Interviewer: The target is a bacterial MIP18 family-like domain-containing protein, with this sequence: MKLREKIIQRLKEVIDPETLVDVVSMGLIKNLNVTEEGNVSLEFQPSSSVCPLALPLALDIENALKTLSEIRDLSVTIRDHQMAVELNRYLKKERE

The starting nanobody is: QVQLQESGGGLVQAGGSLRLSCAASGSTSSIFVMGWYRQAPGKEREFVAGILPVGLTLYADSVKGRFTISRDNDTVYLQMNSLKPEDTAVYYCAAYTYKRGVPGSITAYWGQGTQVTVSS

Modelled complex:
């Protein structure tokens, strides 16, 4: 199975606790890019601009993908949220 | 287990103010978000305001500029100014717990609700 397909299958295990539906089926994963070197980037678009769970869901996405040893570098970015800039700063600090 | 106790609801005329309080007790160390939702009769529960880690605040567009959320330890407050009849609802305090590195560990706790009635 190619890395991109492994990423998609792993993300289907991340469940939104409000809907009980996975983040892929809800369409919350945008612009997934995977290089041959294992550099992975994606955007997480919460279901609303005021979703209070945007940060912990983004962390769950990161934690889920960190189990894939083929990923060399991972970038998850929150988009279309009232506090996106601040939350993305928080995500960056947690990675480093 | 987290328990939430709300207070401060009541009847107020349009243009008036109310201050809601919510005290969390029990296993509160895992609380990462506290906030307020509301539900009017025949409508779905909707997000009103939340306070996130590092003091970040979120507001629904319908209340921004009129409502202010704040937190002191395990107590969260909602200052509601310039109240409108459309703000009439049961207001629920919510707390979300999260354990870093434990997938699916987001757990929601709810208060009993406090009635806010805004008369025209």
């Amino acid at each position: 199975m190619k890395l991109r397909e492994k990423i998609i299958q792993r993300l289907k295990e991340v469940i939104d606790p409000e809907t009980l539906v996975d983040v892929v089926s809800m369409g919350l994963i945008k612009n997934l890019n995977v290089t041959e070197e294992g550099n992975v980037s994606l955007e997480f678009q919460p279901s609303s601009s005021v979703c209070p769970l945007a940060l912990p869901l983004a962390l769950d996405i990161e934690n889920a993908l960190k189990t894939l040893s083929e990923i060399r570098d991972l970038s998850v970015t929150i988009r279309d949220h009232q506090m996106a800039v601040e939350l993305n700063r928080y995500l960056k600090k947690e990675r480093e | 287990q987290v328990q939430l106790q709300e207070s401060g609801g009541g009847l107020v005329q349009a243009g008036g103010s109310l201050r809601l309080s919510c005290a969390a007790s029990g296993s509160t160390s895992s609380i990462f978000v506290m906030g307020w939702y509301r539900q009017a009769p025949g409508k779905e529960r909707e997000f009103v305001a939340g306070i996130l880690p590092v003091g970040l605040t979120l507001y629904a567009d319908s209340v921004k500029g009129r409502f202010t959320i704040s937190r002191d330890n395990d107590t969260v407050y909602l200052q509601m100014n310039s109240l409108k009849p459309e703000d009439t609802a049961v207001y629920y305090c919510a707390a979300y717990t999260y354990k870093r590195g434990v997938p699916g560990s987001i757990t929601a706790y709810w208060g009993q609700g406090t009635q806010v009635t805004v008369s025209s």

Designer: Every structure and binding effect discussed here is a prediction, and nothing has been measured.

Interviewer: What does Y98W do, in the binder's CDR3, numbering sequentially along the chain?

Designer: It ranks about level with the parent sequence, which stays. Tyrosine lies against the target's Pro56 and Leu59 and hydrogen-bonds to Asp60. Tryptophan, another aromatic with a hydrogen-bond donor, does the same.

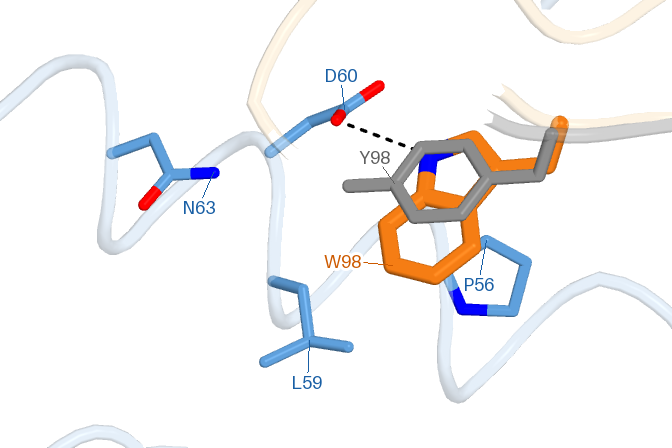
Y98W near target Pro56, Leu59 and Asp60, with the old side chain gray, the new one orange and target residues blue. Throughout, dashed lines are the polar contacts of just the one model drawn; only those that persist from model to model count as bonds in the text.

Interviewer: What about L58Y/Y59F/Y96R?

Designer: That ranks far lower and is dropped. In the parent sequence, CDR2's Leu58 rests on target Pro52, His81 and Gln82, Tyr59 only grazes the target, and CDR3's Tyr96 meets target Leu53. The variant has no reliable predicted pose, so I can't single out a cause.

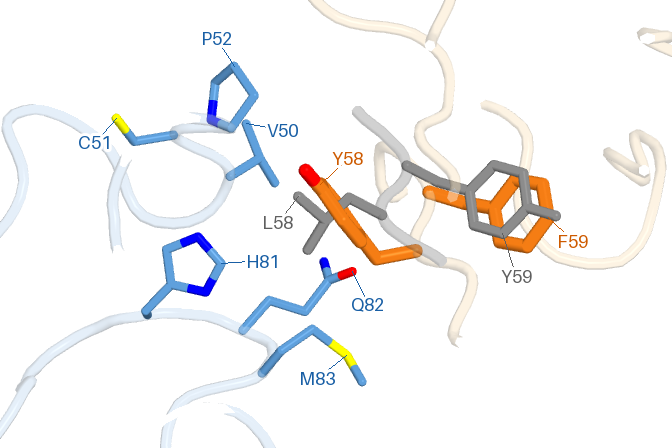
L58Y and Y59F near target Pro52, His81 and Gln82.

Interviewer: And L56Y/L58K/Y59G, all in CDR2?

Designer: It comes out far behind in the prediction and is discarded. The binder's Leu56 normally contacts target Met83 and Glu86, but again the complex can't be modelled with confidence. Putting a charge at 58 or a flexible glycine at 59 could be costly, though neither is isolated.

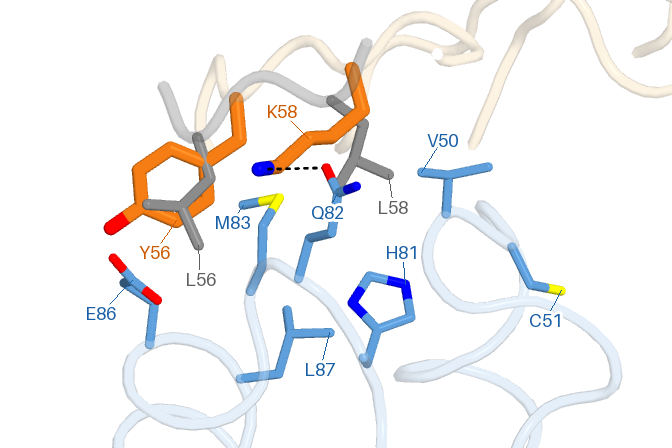
L58K and L56Y near target His81, Gln82, Met83 and Glu86.

Interviewer: How does Y59L/I106L fare?

Designer: Predicted binding is essentially unchanged, and the parent sequence stands. Binder position 59 remains peripheral. At 106 in CDR3, leucine covers the same target residues as isoleucine: Pro17, Pro56 and Leu57. That nonpolar patch seems to accept either shape.

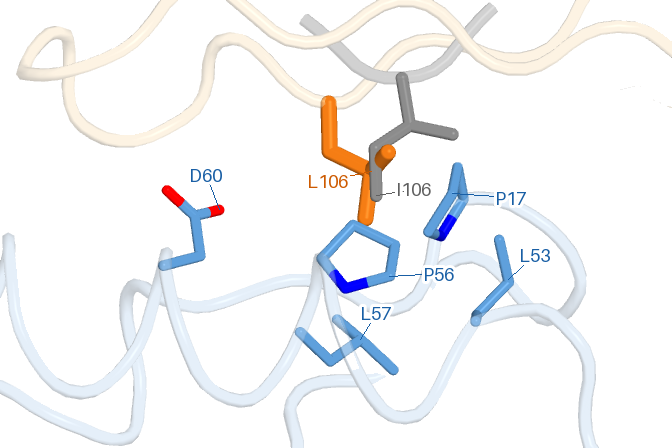
I106L near target Pro17, Pro56 and Leu57.

Interviewer: What happens with L56R alone?

Designer: It is predicted to diminish binding, so it isn't kept. Arginine retains leucine's contact with target Met83 and trades packing against Glu86 for a salt bridge. That sounds favorable, and the contacts don't explain the decline.

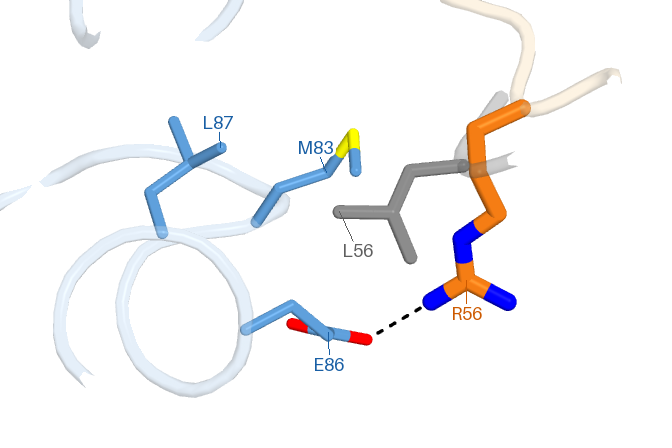
L56R near target Met83 and Glu86.

Interviewer: What about Y59L/I106K?

Designer: This variant ranks far lower and is set aside. Leu59 gains a backbone hydrogen bond to target Gln82, while Lys106 stretches across Pro17, Pro56 and Leu57 to form a salt bridge with Asp60. Since Y59L was tolerated alongside I106L, I suspect the lysine. One ion pair may not repay the cost of bringing a charge onto that hydrophobic patch.

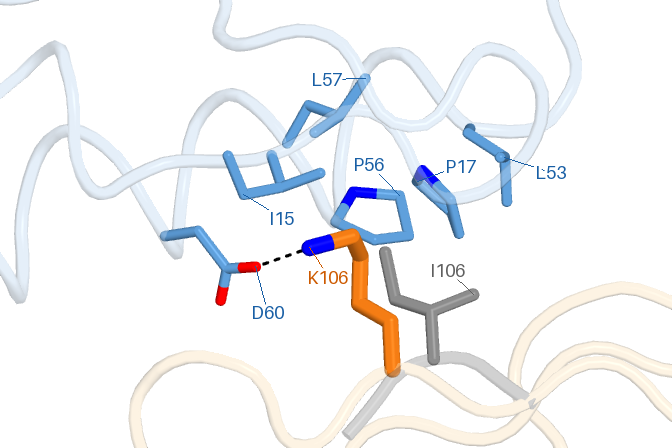
I106K near target Pro17, Pro56, Leu57 and Asp60.

Interviewer: And L58F/Y98E?

Designer: The pair comes out behind in the prediction and isn't carried forward. Phe58 keeps target Pro52 but exchanges His81 and Gln82 for Val50 and Met83. Glu98 loses the aromatic ring's packing and the hydrogen bond, and puts a negative charge beside target Asp60. The binder's Arg100 also loses its salt bridge to Glu94. Repulsion at 98 is plausible, but the two mutations aren't separated.

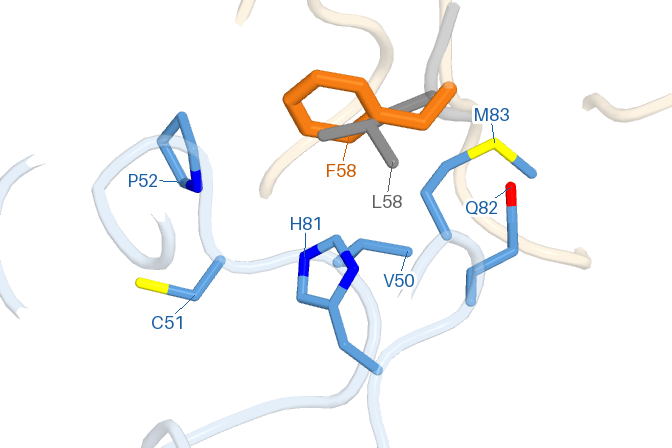
L58F near target Val50, Pro52, His81, Gln82 and Met83.

Interviewer: What does L52V/Y98W/V102S do?

Designer: It is predicted to boost binding and becomes the parent sequence. Val52 in CDR2 touches target Pro52, as leucine did. Trp98 keeps tyrosine's contacts and also leans against Asp60. Where valine at 102 hardly reached the target, serine makes a backbone hydrogen bond to Arg10. Nearby, the binder's Gly101 bonds to target Asn63 and Pro103 meets Glu13, suggesting that CDR3 settles more closely. Y98W alone was neutral, so the gain presumably needs at least one of the other mutations.

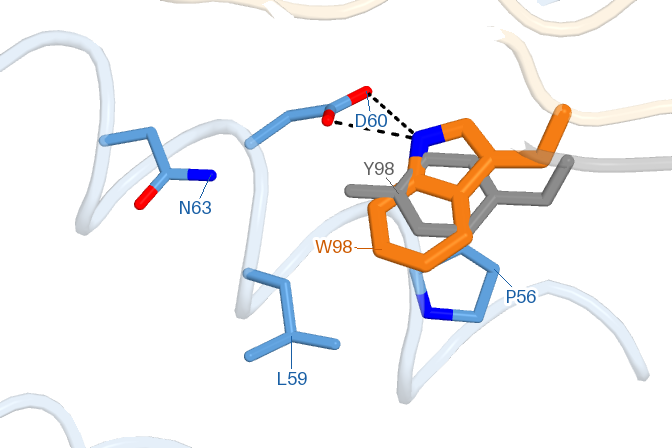
Y98W near target Pro56, Leu59, Asp60 and Asn63.

Interviewer: From there, what about L56E/L58I?

Designer: It ranks about the same, so neither mutation is adopted. In this parent sequence, Leu56 touches target Met83, Glu86 and Leu87, whereas glutamate keeps only Met83. Ile58 holds Met83 and adds Val50, but gives up Pro52, His81 and Gln82. Gains elsewhere, at target Pro17 and Glu18, may offset those losses.

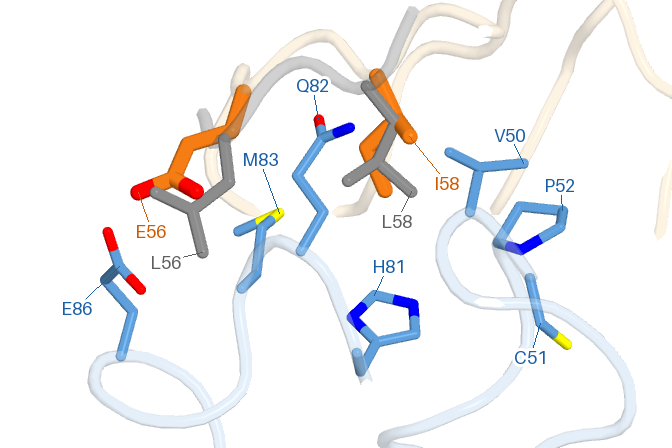
L58I and L56E near target Val50, Pro52, Met83 and Glu86.

Interviewer: And Y96F?

Designer: The prediction hardly moves, and tyrosine stays. Removing its hydroxyl costs a hydrogen bond to target Glu18, but the ring still rests on Leu53, and the binder's framework Tyr37 picks up contact with Glu18. The hydroxyl appears dispensable.

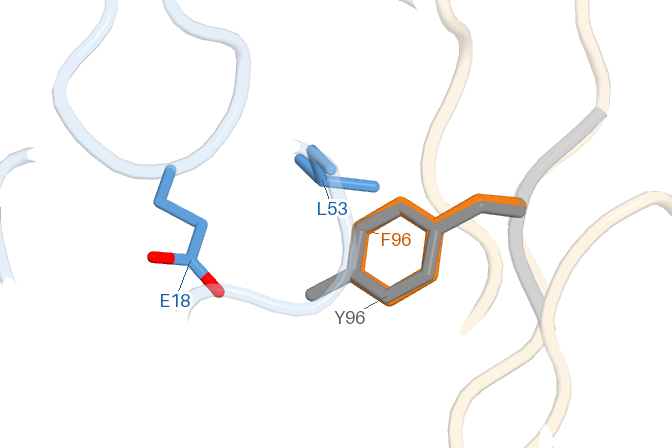
Y96F near target Glu18 and Leu53.

Interviewer: What about S102L/P103D/S105A in CDR3?

Designer: That ranks lower and is dropped. Leu102 loses serine's backbone bond to target Arg10. Pro103 was nestled against target Glu13, Val14, Asp60 and Ala64, and aspartate replaces all that with a salt bridge to Arg10. Position 105 stays marginal, while the binder's Gly104 loses its backbone bond to Asp60. I infer that the loop's fit suffers, without knowing which mutation is responsible.

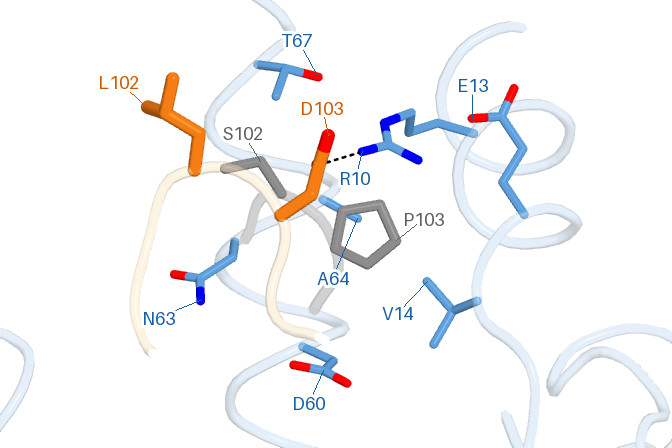
P103D and S102L near target Arg10, Glu13, Val14, Asp60 and Ala64.

Interviewer: How does V54L do in CDR2?

Designer: It comes out ahead in the prediction and is carried into the parent sequence. Valine touches only target Tyr90, while the longer leucine reaches Leu55 too. Better filling of the nonpolar space between those helical residues probably helps, even though the binder's Pro53 loses Leu55 and its Leu56 loses Glu86.

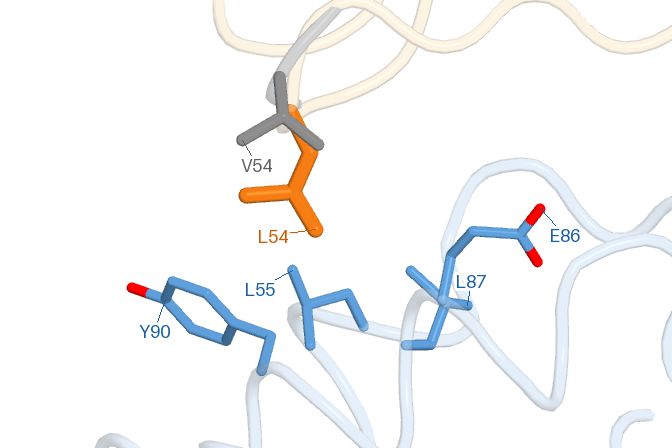
V54L near target Leu55 and Tyr90.

Interviewer: What about L56R/S105T on that background?

Designer: It ranks level with the parent sequence, which is retained. Arg56 keeps leucine's contact with target Met83 and adds the Glu86 salt bridge. Thr105, like serine, only brushes Asp60. Meanwhile, the binder's Leu58 leaves target Pro52 and Tyr59 loses its backbone bond to Gln82, perhaps cancelling any benefit.

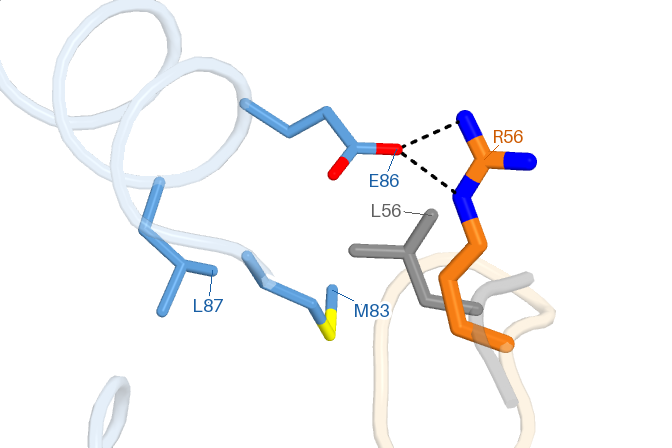
L56R near target Met83 and Glu86.

Interviewer: And L56R without S105T?

Designer: Predicted binding again holds steady, so the parent sequence stays. The salt bridge forms, but the binder's Leu54 shifts from target Leu55 toward Met83 and Glu86, and Leu58 loses Pro52 and His81. This mutation ranked lower in the starting design, so its effect seems to depend on its surroundings.

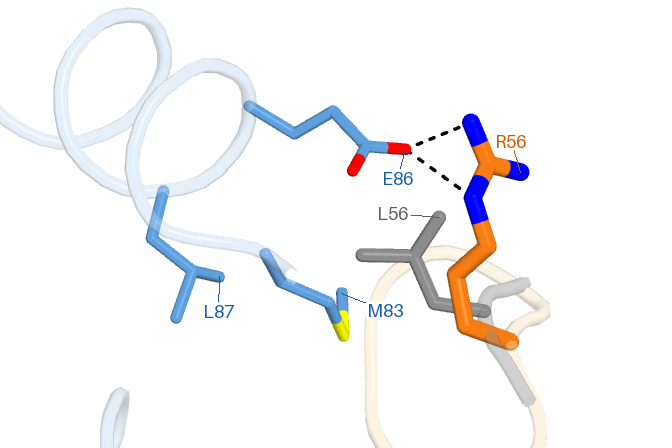
L56R near target Met83, Glu86 and Leu87.

Interviewer: What does L56F do?

Designer: It makes no real difference to the ranking and isn't kept. The ring extends leucine's contact from target Met83 to Glu86, while the binder's Leu58 loses Pro52. Extra bulk here brings no evident benefit.

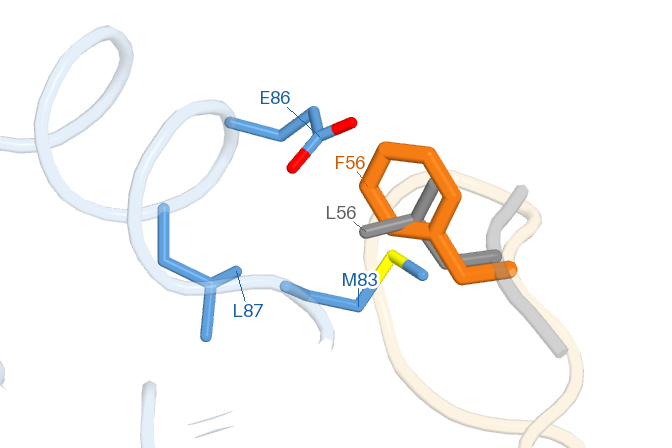
L56F near target Met83 and Glu86.

Interviewer: How about Y96F in this parent sequence?

Designer: The two rank alike, and tyrosine remains. Both rings lie against target Pro17 and Leu53, with phenylalanine also touching Glu18. Either aromatic seems to suit the site.

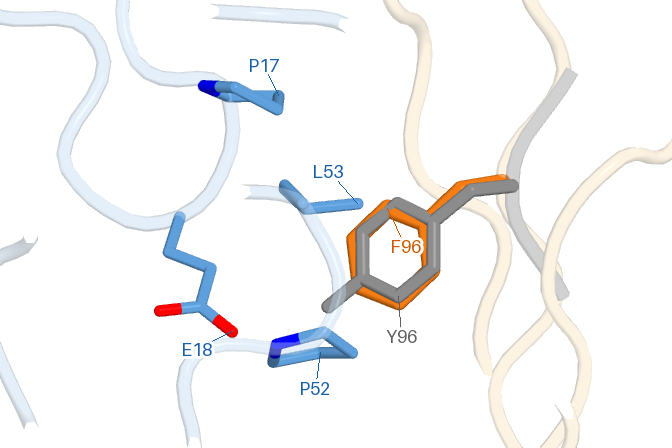
Y96F near target Pro17, Glu18 and Leu53.

Interviewer: And F32W/L56R?

Designer: It ranks higher and becomes the parent sequence. In CDR1, Phe32 contacts target Leu53 and Pro56, while the larger tryptophan spans Leu55, Pro56 and Leu59 along a hydrophobic helix face. The binder's Val33 takes over Leu53, and Pro53 replaces Leu54 against target Leu55. Arg56 keeps Met83 and pairs with Glu86. Because L56R alone was neutral on this background, tryptophan probably drives the gain, though the two could cooperate.

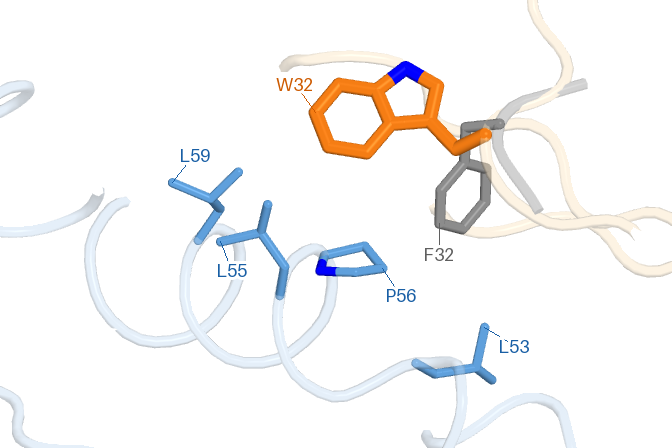
F32W near target Leu53, Leu55, Pro56 and Leu59.

Interviewer: Which design is best overall?

Designer: That one, carrying F32W/L52V/V54L/L56R/Y98W/V102S. It ranks far higher than the start, and its interface is predicted with confidence. Its sequence is: QVQLQESGGGLVQAGGSLRLSCAASGSTSSIWVMGWYRQAPGKEREFVAGIVPLGRTLYADSVKGRFTISRDNDTVYLQMNSLKPEDTAVYYCAAYTWKRGSPGSITAYWGQGTQVTVSS

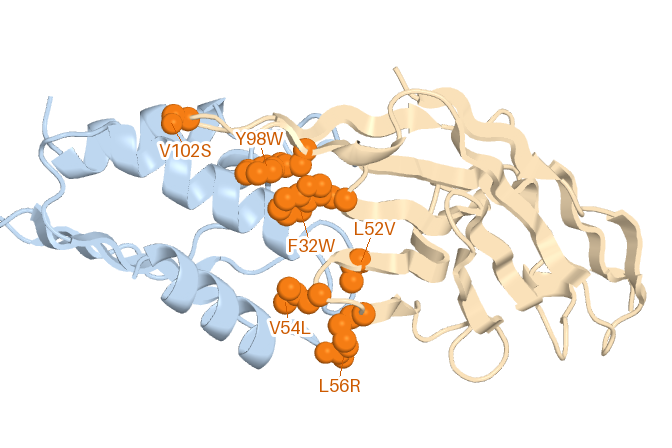
The whole final complex, with the target pale blue, the binder pale orange and side chains that differ from the start as orange spheres.

Interviewer: So what does this target want from a binder?

Designer: The predictions favor broad nonpolar coverage of the target's stretch from Val50 to Leu59. On the binder, that means tryptophan at 32, an aromatic at 96, and isoleucine or leucine at 106, supported by Val33, framework Phe47 and Val52. Position 98 suits an aromatic that can hydrogen-bond to target Asp60. Leucine is preferred over valine at binder position 54, beside target Tyr90, and leucine or isoleucine is the safer choice at 58. The CDR3 turn appears worth preserving, with Pro103 packed against the target and Gly101 and Gly104 making backbone hydrogen bonds. Binder position 56, beside target Met83 and Glu86, is fairly permissive in the improved designs.

The predictions argue against charged side chains at binder positions 58, 96, 98, 103 and 106, although each appeared only alongside other mutations. They also give no reason to trade a snug nonpolar contact for a salt bridge.